A minibinder for a cytosolic fatty-acid binding domain

The target is a cytosolic fatty-acid binding proteins domain-containing protein from Gnathostomata: MAPPDFSGTWNMVSNENFDRYMQSLGIDLITRNLAKLIKPQKIIEQSGDSFVIRTLSSLRNYRVQFTLGQEFDEDTKGLDNRKCKTLVTLDNGHLICVQKGEKKNRGWKHWINGDDLHLELSCEDQVCKQVYRRVQEAC

The starting binder has 92 residues: SRRRRYRRRLRRARRRLRRLRREFRAGGGDYEEFEEVQKEVLETAVEAIKAEELPEEEVIELFERFIAASGNPPESIEILLEIIDVLEERLE

The two are predicted to dock like this:
């Protein structure tokens, strides 16, 4: 099955439980409160099974590059500053990511529903749910 | 009302900060209380901005200045008081 087309520019419209997710990653109180005010933009470039995902904001920018099914070394520098062995696969239209390392149950899921990009971020017992809206040319 | 509750929290925090500022300038000051008031101001700011749909740009700038003011409680207190001022103006 061909993956859904995740490519595009996506603006954040909601962000649930982000504080506790960040706390599970050990992010300090001040940074967590600043980060809760930030609405990042996500830019996804997809070519076949290869992805580049950029998360852009005034606080920091983060970039990850991967190919589905191919484990890679991820350095979360600028986020929680950890090293992960990360694997992304596609399952029923969902990008499923496992970030193996110090933190248990760490990963994420991306999927599309209409013009919305859904993101679940997990770490230990916390799940953060975000929704992004596709930037349209004729809006 | 929700706005009135936010304003009351901010007024209480302002009084505590003014006292702490005097104490730190005099060579004393309770660091534990400072951290508690710091937490209250920062969390109230985020709650109020989201709940009342207030403009966040000035507060973001002040948060960034607050982070840069490490190790200087009187300077940090001044920035927290500025955050309170911005929020109270927006909550009127």
């Amino acid at each position: 099955m061909a993956p859904p087309d995740f490519s595009g520019t996506w603006n954040m419209v909601s962000n649930e439980n982000f504080d506790r997710y960040m706390q599970s990653l050990g992010i300090d109180l001040i940074t967590r409160n600043l980060a809760k005010l930030i609405k990042p933009q996500k830019i996804i470039e997809q070519s076949g099974d290869s992805f580049v995902i950029r998360t852009l904001s005034s606080l920091r920018n983060y970039r990850v590059q991967f190919t589905l099914g191919q484990e890679f070394d991820e350095d979360t520098k600028g986020l929680d500053n950890r090293k992960c062995k990360t694997l992304v696969t596609l399952d029923n239209g969902h990008l499923i990511c496992v970030q193996k390392g110090e933190k248990k149950n760490r990963g994420w899921k991306h999927w599309i529903n209409g013009d919305d990009l859904h993101l679940e971020l997990s770490c230990e017992d916390q799940v953060c749910k975000q929704v992004y809206r596709r930037v349209q040319e004729a809006c | 009302s929700r706005r009135r509750r936010y304003r009351r929290r901010l007024r209480r925090a302002r009084r505590r900060l003014r006292r702490l500022r005097r104490e730190f300038r005099a060579g004393g000051g309770d660091y534990e209380e400072f951290e508690e008031v710091q937490k209250e101001v920062l969390e109230t700011a985020v709650e109020a901005i989201k709940a009342e749909e207030l403009p966040e740009e000035e507060v973001i700038e002040l948060f960034e200045r607050f982070i840069a003011a490490s190790g200087n409680p009187p300077e940090s207190i001044e920035i927290l008081l500025e955050i309170i001022d911005v929020l109270e103006e927006r909550l009127e």

The site centers on a helical stretch of the target, where nonpolar L29, I30, L34 and L37 lie beside N33 and K36, with I38 in the following loop. The binder meets it with helices 2 and 3. All structures here are computed, and every binding effect is a prediction drawn from them, not a measurement. Each step changes the binder and is compared with the parent sequence, the best design up to that point.

Step 1. E43Q changes a helix 2 glutamate that only grazes target L29 and N33. Relative to the parent sequence, this makes a poorer predicted binder. The variant cannot be placed reliably on the target, and E43 stays. Glutamine is similar in size but neutral, so the negative charge may matter, perhaps through attraction to basic residues on the target helix.

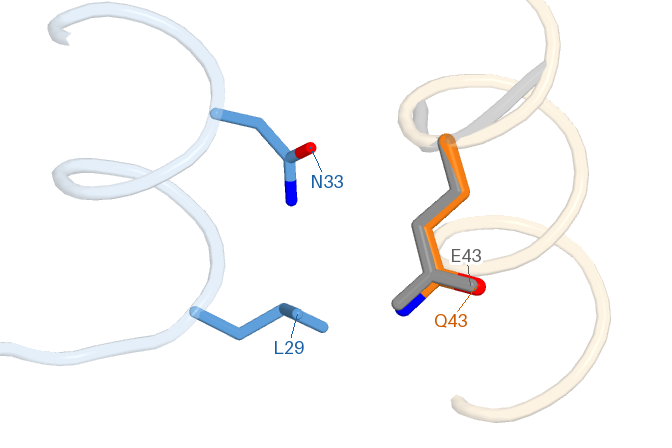
E43Q overlaid on the parent's pose near target L29 and N33, with the old side chain gray, the new one orange and target residues blue. Only one of the repeated predictions is pictured each time, with dashes for its possible hydrogen bonds; the text goes by what most predictions agree on, which may be fewer bonds.

Step 2. I60M/F63Y alters helix 3, where I60 rests against target L34, L37 and I38, and F63 against N33, L34 and L37. With this pair, the binder is predicted to bind far less avidly. No dependable bound arrangement emerges, and neither change is kept. A flexible methionine or a buried hydroxyl could disturb this largely nonpolar patch, but their effects cannot be separated.

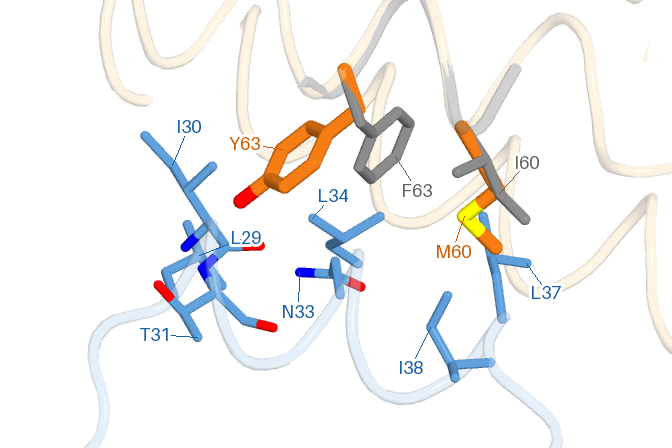
I60M/F63Y overlaid on the parent's pose, with target residues including N33, L34, L37 and I38.

Step 3. I49N/I67V replaces I49 of helix 2, which contacts target L37, and I67 of helix 3, which contacts target I30. The variant is expected to fall far short of the parent sequence in binding. Its position on the target is uncertain, and both isoleucines stay. Each change removes nonpolar surface, a plausible cost that cannot be assigned to either alone.

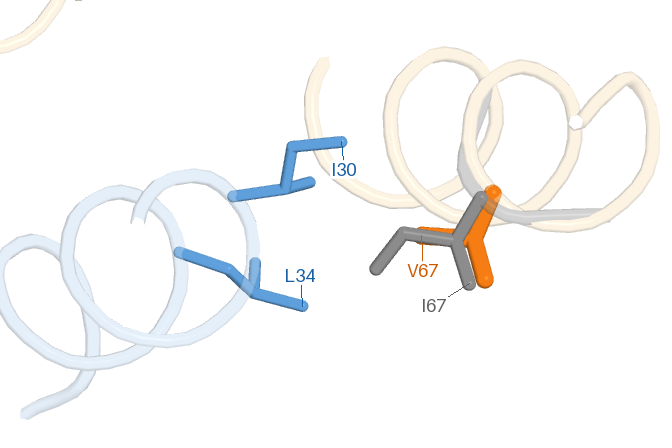
I67V overlaid on the parent's pose beside target I30 and L34.

Step 4. F63L/E64K changes neighbors in helix 3: F63 lies against target N33, L34 and L37, while E64 brushes L34 and S58. Set against the parent sequence, the variant is predicted to bind tighter, and both changes are carried forward. L63 keeps only the L34 contact, while K64 reaches target S58 and hydrogen-bonds to its backbone. Binder K50 loses its packing against target K36. Lysine can donate a hydrogen bond where glutamate cannot, which may explain the gain, although this step does not isolate it.

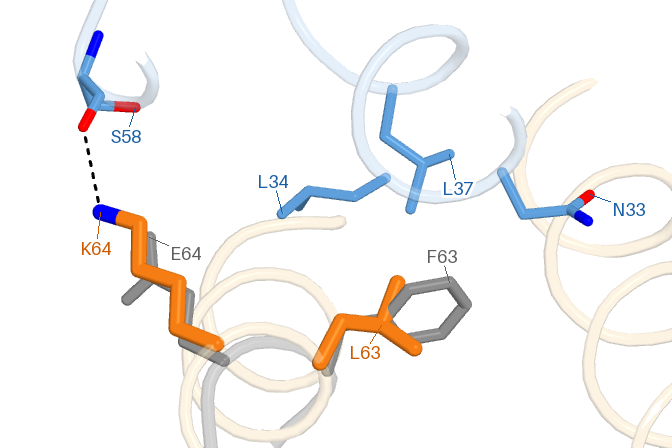
F63L/E64K with target N33, L34, L37 and S58.

Step 5. S70Q lengthens a loop residue that has no lasting contact with the target. Relative to the parent sequence, the computed affinity is raised, and Q70 is carried forward. The glutamine lies against target I30. Its extra reach may help, but replacing serine could also benefit the loop itself.

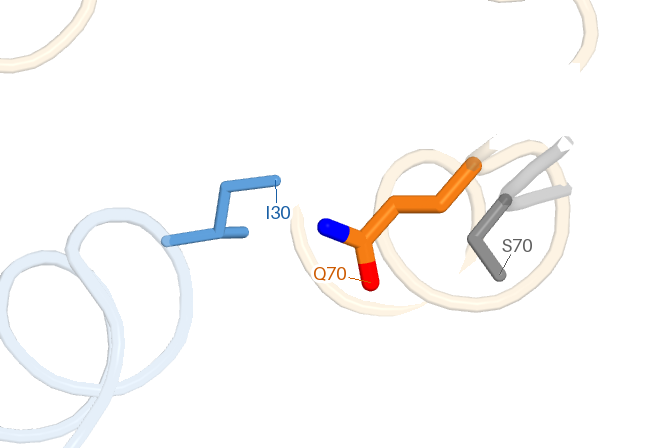
S70Q with target I30.

Step 6. I49Y puts an aromatic ring in helix 2, where isoleucine meets target L37. With it, the binder is expected to bind much less tightly. The model gives no trustworthy placement, and I49 stays. Tyrosine may simply be too bulky for the space beside that leucine.

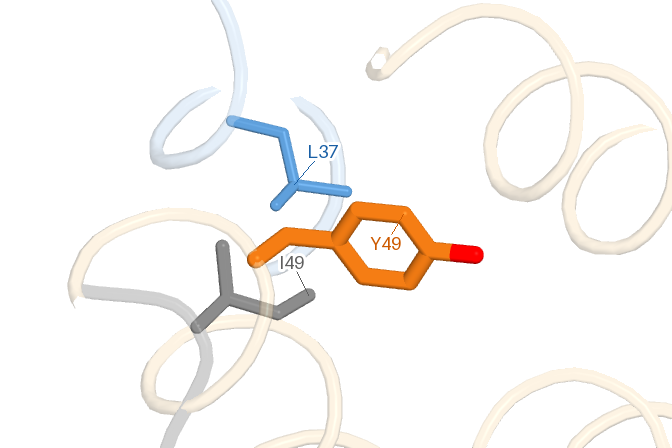
I49Y with target L37.

Step 7. F66L replaces a helix 3 phenylalanine that leans on target I30. The change makes a better predicted binder than the parent sequence and is carried forward. L66 touches the same residue, so the contacts alone do not explain the gain. A smaller aliphatic side chain may fit the branched isoleucine better than a flat ring does.

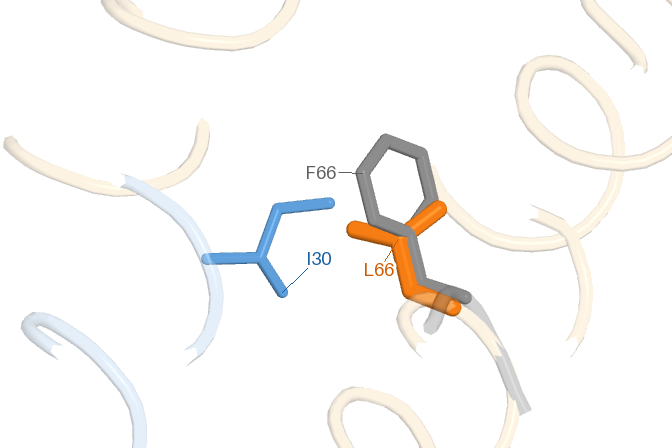
F66L with target I30.

Step 8. I60N/K64D changes the helix 3 isoleucine that covers target L34, L37 and I38, and the lysine bonded to the backbone of target S58. With both changes, the binder is predicted to bind far less avidly. It finds no convincing position, and the pair is dropped. Asparagine brings a polar group to a hydrophobic patch, and aspartate cannot donate the lysine's hydrogen bond. Either or both could be responsible.

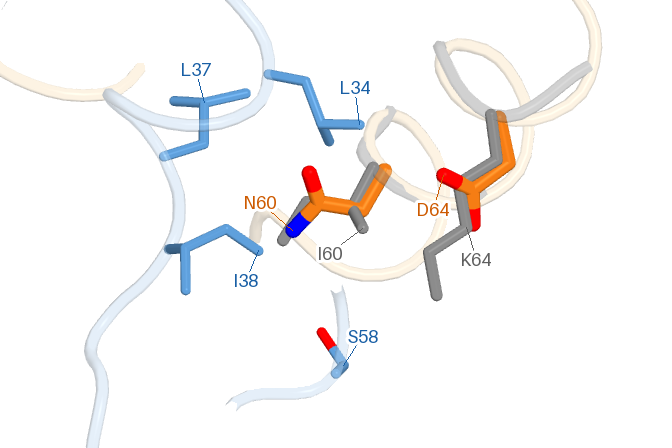
I60N/K64D overlaid on the parent's pose near target L34, L37, I38 and S58.

Step 9. K39Y/V46L enlarges two helix 2 residues: K39 lies along target L29, and V46 sits among target N33, K36 and L37. The variant is expected to fall well short of the parent sequence in binding and is set aside. Both new side chains keep the same partners, leaving the large loss unexplained by contacts. Crowding at either position is one possibility.

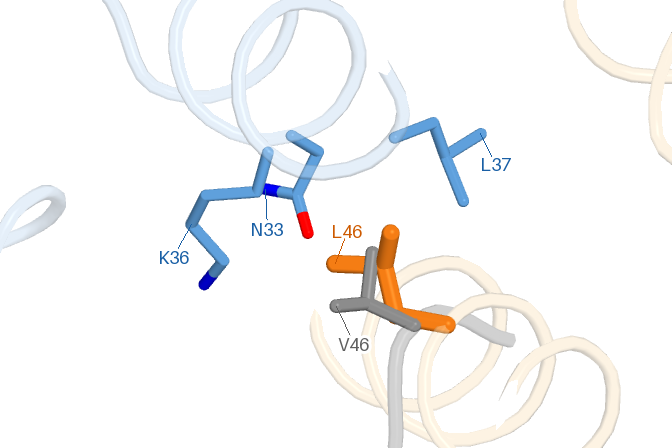
V46L with target N33, K36 and L37.

Step 10. I49N/E56A alters two neighbors of target L37: I49 in helix 2 presses against it, and E56 in helix 3 skims it. Variant and parent sequence are predicted to bind about the same, so the parent stands. N49 still meets L37 and A56 remains marginal, while binder K50 loses its hydrogen bond to the backbone of target K36. Asparagine is thus tolerated here, which casts suspicion on I67V in step 3, although the background and the accompanying change both differ.

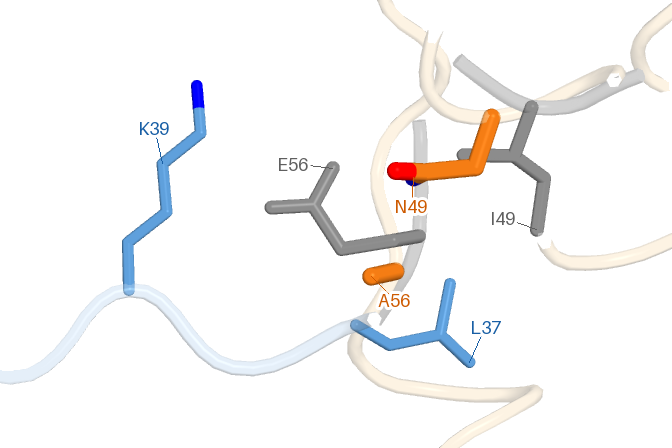
I49N/E56A with the target's L37 and K39.

Step 11. E43D shortens the helix 2 glutamate, which now lightly touches target N33. The computed affinity is neither appreciably raised nor lowered, and E43 stays. Aspartate makes the same glancing contact. Taken with E43Q, this suggests that charge matters more than length at this position.

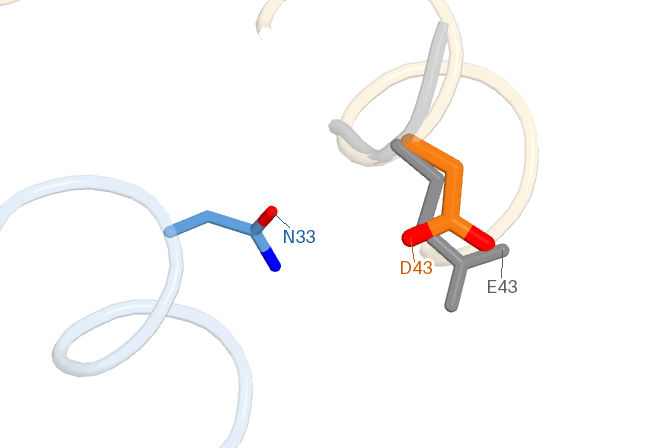
E43D with target N33.

Step 12. E43T/V59Y changes two peripheral residues, E43 of helix 2 near target N33 and V59 of helix 3 near target L37. With this pair, the binder is expected to bind far less tightly, and neither change is kept. T43 makes no consistent contact, whereas Y59 settles against L37 and binder L63 gains N33. Along helix 2, L42 loses target N33, V46 loses L37, and K50 loses its bond to K36. The tyrosine may displace that helix, though the lost charge could also contribute.

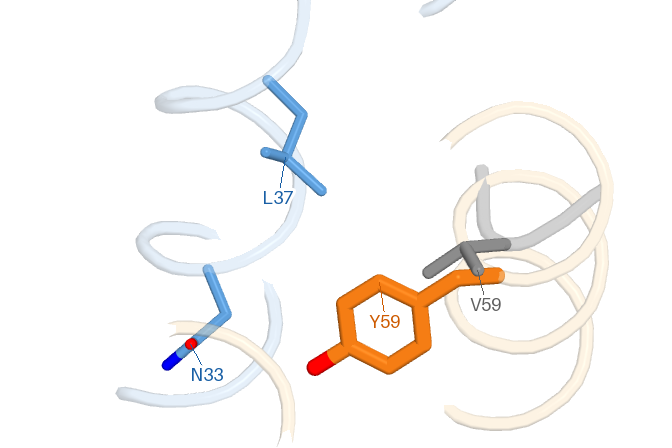
V59Y with target N33 and L37.

Step 13. L63V trims the helix 3 leucine that contacts target L34. Relative to the parent sequence, this makes a roughly equivalent predicted binder, and L63 stays. Valine still reaches L34, although binder L42 loses a contact with target L29. A smaller nonpolar side chain appears sufficient here.

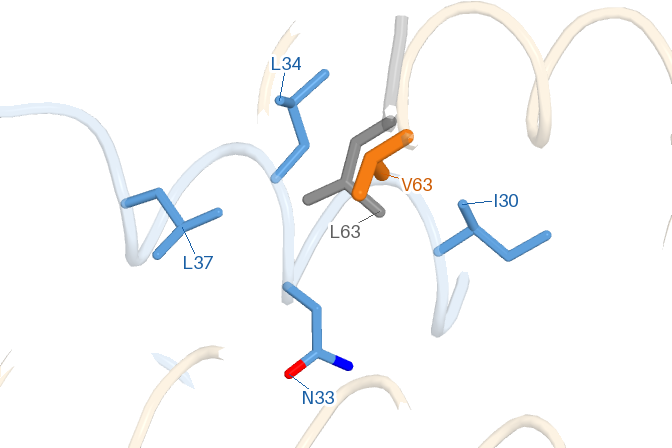
L63V with target I30, N33, L34 and L37.

Step 14. K39V/L66V shortens K39 of helix 2, which touches target L29, and L66 of helix 3, which touches target I30. With these changes, the binder is predicted to bind less avidly, and both are dropped. The valines retain those partners, but binder L42 loses L29. The same contact is lost without evident cost in step 13, so valine's short reach or weak preference for helices may be the better explanation.

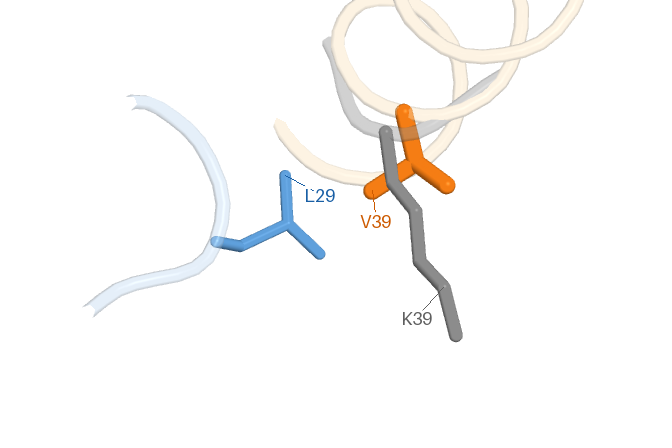
K39V with target L29.

Step 15. L66Y returns a ring to the helix 3 position facing target I30. The variant is expected to fall short of the parent sequence in binding, and L66 stays. Tyrosine still contacts I30. Since leucine also outperforms phenylalanine here, an aromatic shape seems less well suited to this spot.

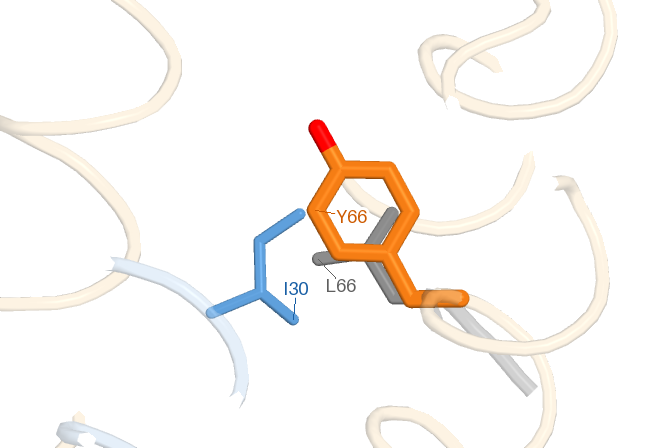
L66Y with target I30.

Step 16. L42F/E56R changes L42 of helix 2, nestled among target L29, I30 and N33, and E56 of helix 3, at the fringe of target L37. Against the parent sequence, the variant is predicted to bind far more weakly. No reliable complex is obtained, and the pair is discarded. The ring may overfill a snug space, or the charge reversal may be unfavorable near the target's lysines.

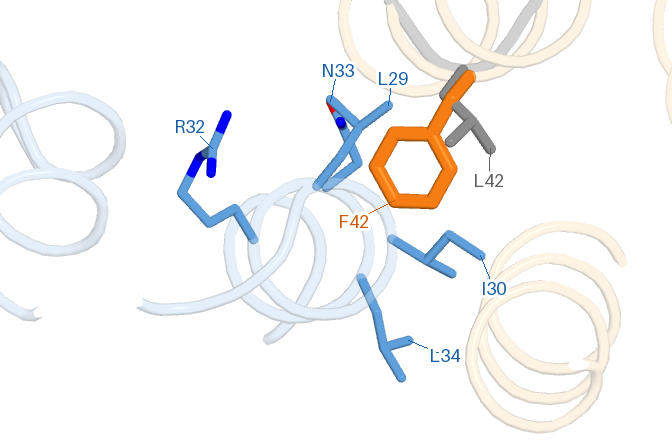
L42F overlaid on the parent's pose among target L29, I30, R32, N33 and L34.

Step 17. L63F restores the original helix 3 residue in place of a leucine that contacts target L34. The computed affinity is essentially unchanged, and L63 stays. Phenylalanine again spans target N33, L34 and L37, but the broader contact brings no evident benefit. This points to E64K as the likelier source of the gain in step 4, although positions 66 and 70 have since changed.

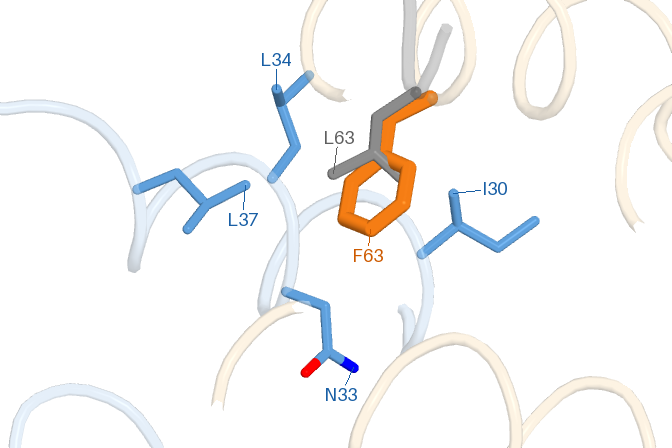
L63F with target I30, N33, L34 and L37.

Step 18. Q70Y replaces the loop glutamine that rests on target I30. With it, the binder is expected to bind about as tightly, and Q70 stays. Tyrosine has no persistent contact with the target, so touching I30 does not by itself explain glutamine's advantage over serine.

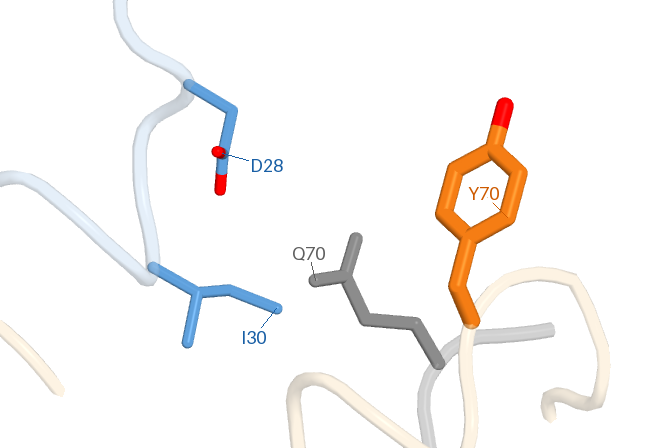
Q70Y with target D28 and I30.

The best design of the series carries F63L/E64K/F66L/S70Q. It is predicted to bind far better than the starting binder, and its interface is modeled with confidence. Its sequence is: SRRRRYRRRLRRARRRLRRLRREFRAGGGDYEEFEEVQKEVLETAVEAIKAEELPEEEVIELLKRLIAAQGNPPESIEILLEIIDVLEERLE

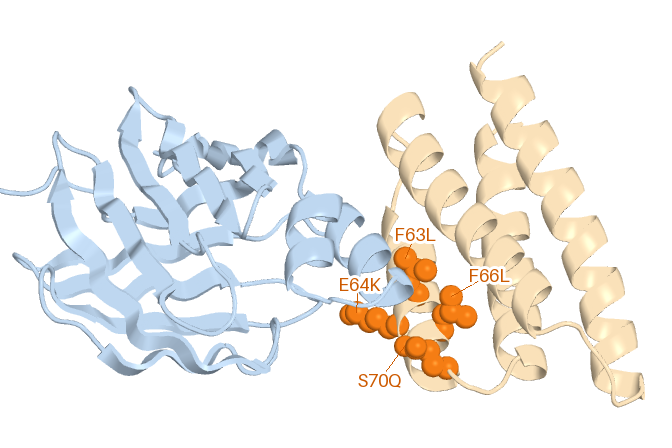
The whole final complex, with the target pale blue, the binder pale orange and the side chains that differ from the start as orange spheres.

The predictions favor a binder that covers the target's nonpolar helical face with moderately sized aliphatic side chains. Binder L42 meets target L29, I30 and N33; V46 meets N33, K36 and L37; I60 covers L34, L37 and I38; and L66 and I67 flank I30. At position 66, leucine is preferred to phenylalanine or tyrosine. Positions 42, 46, 60 and 67 are best left alone, although the evidence for each comes from paired changes. Position 63 is more permissive, accepting valine, leucine or phenylalanine.

Around this core, the favored design has lysines at 50 and 64, which hydrogen-bond to the backbone of target K36 and S58, and another at 39 lying along target L29. The predictions also favor an acidic residue at 43, and glutamine or tyrosine over serine at 70. They argue against tyrosine at 49 and, less directly, against added bulk at 42, 46 or 59 and a polar side chain at 60. On this surface, fit appears to count for more than size.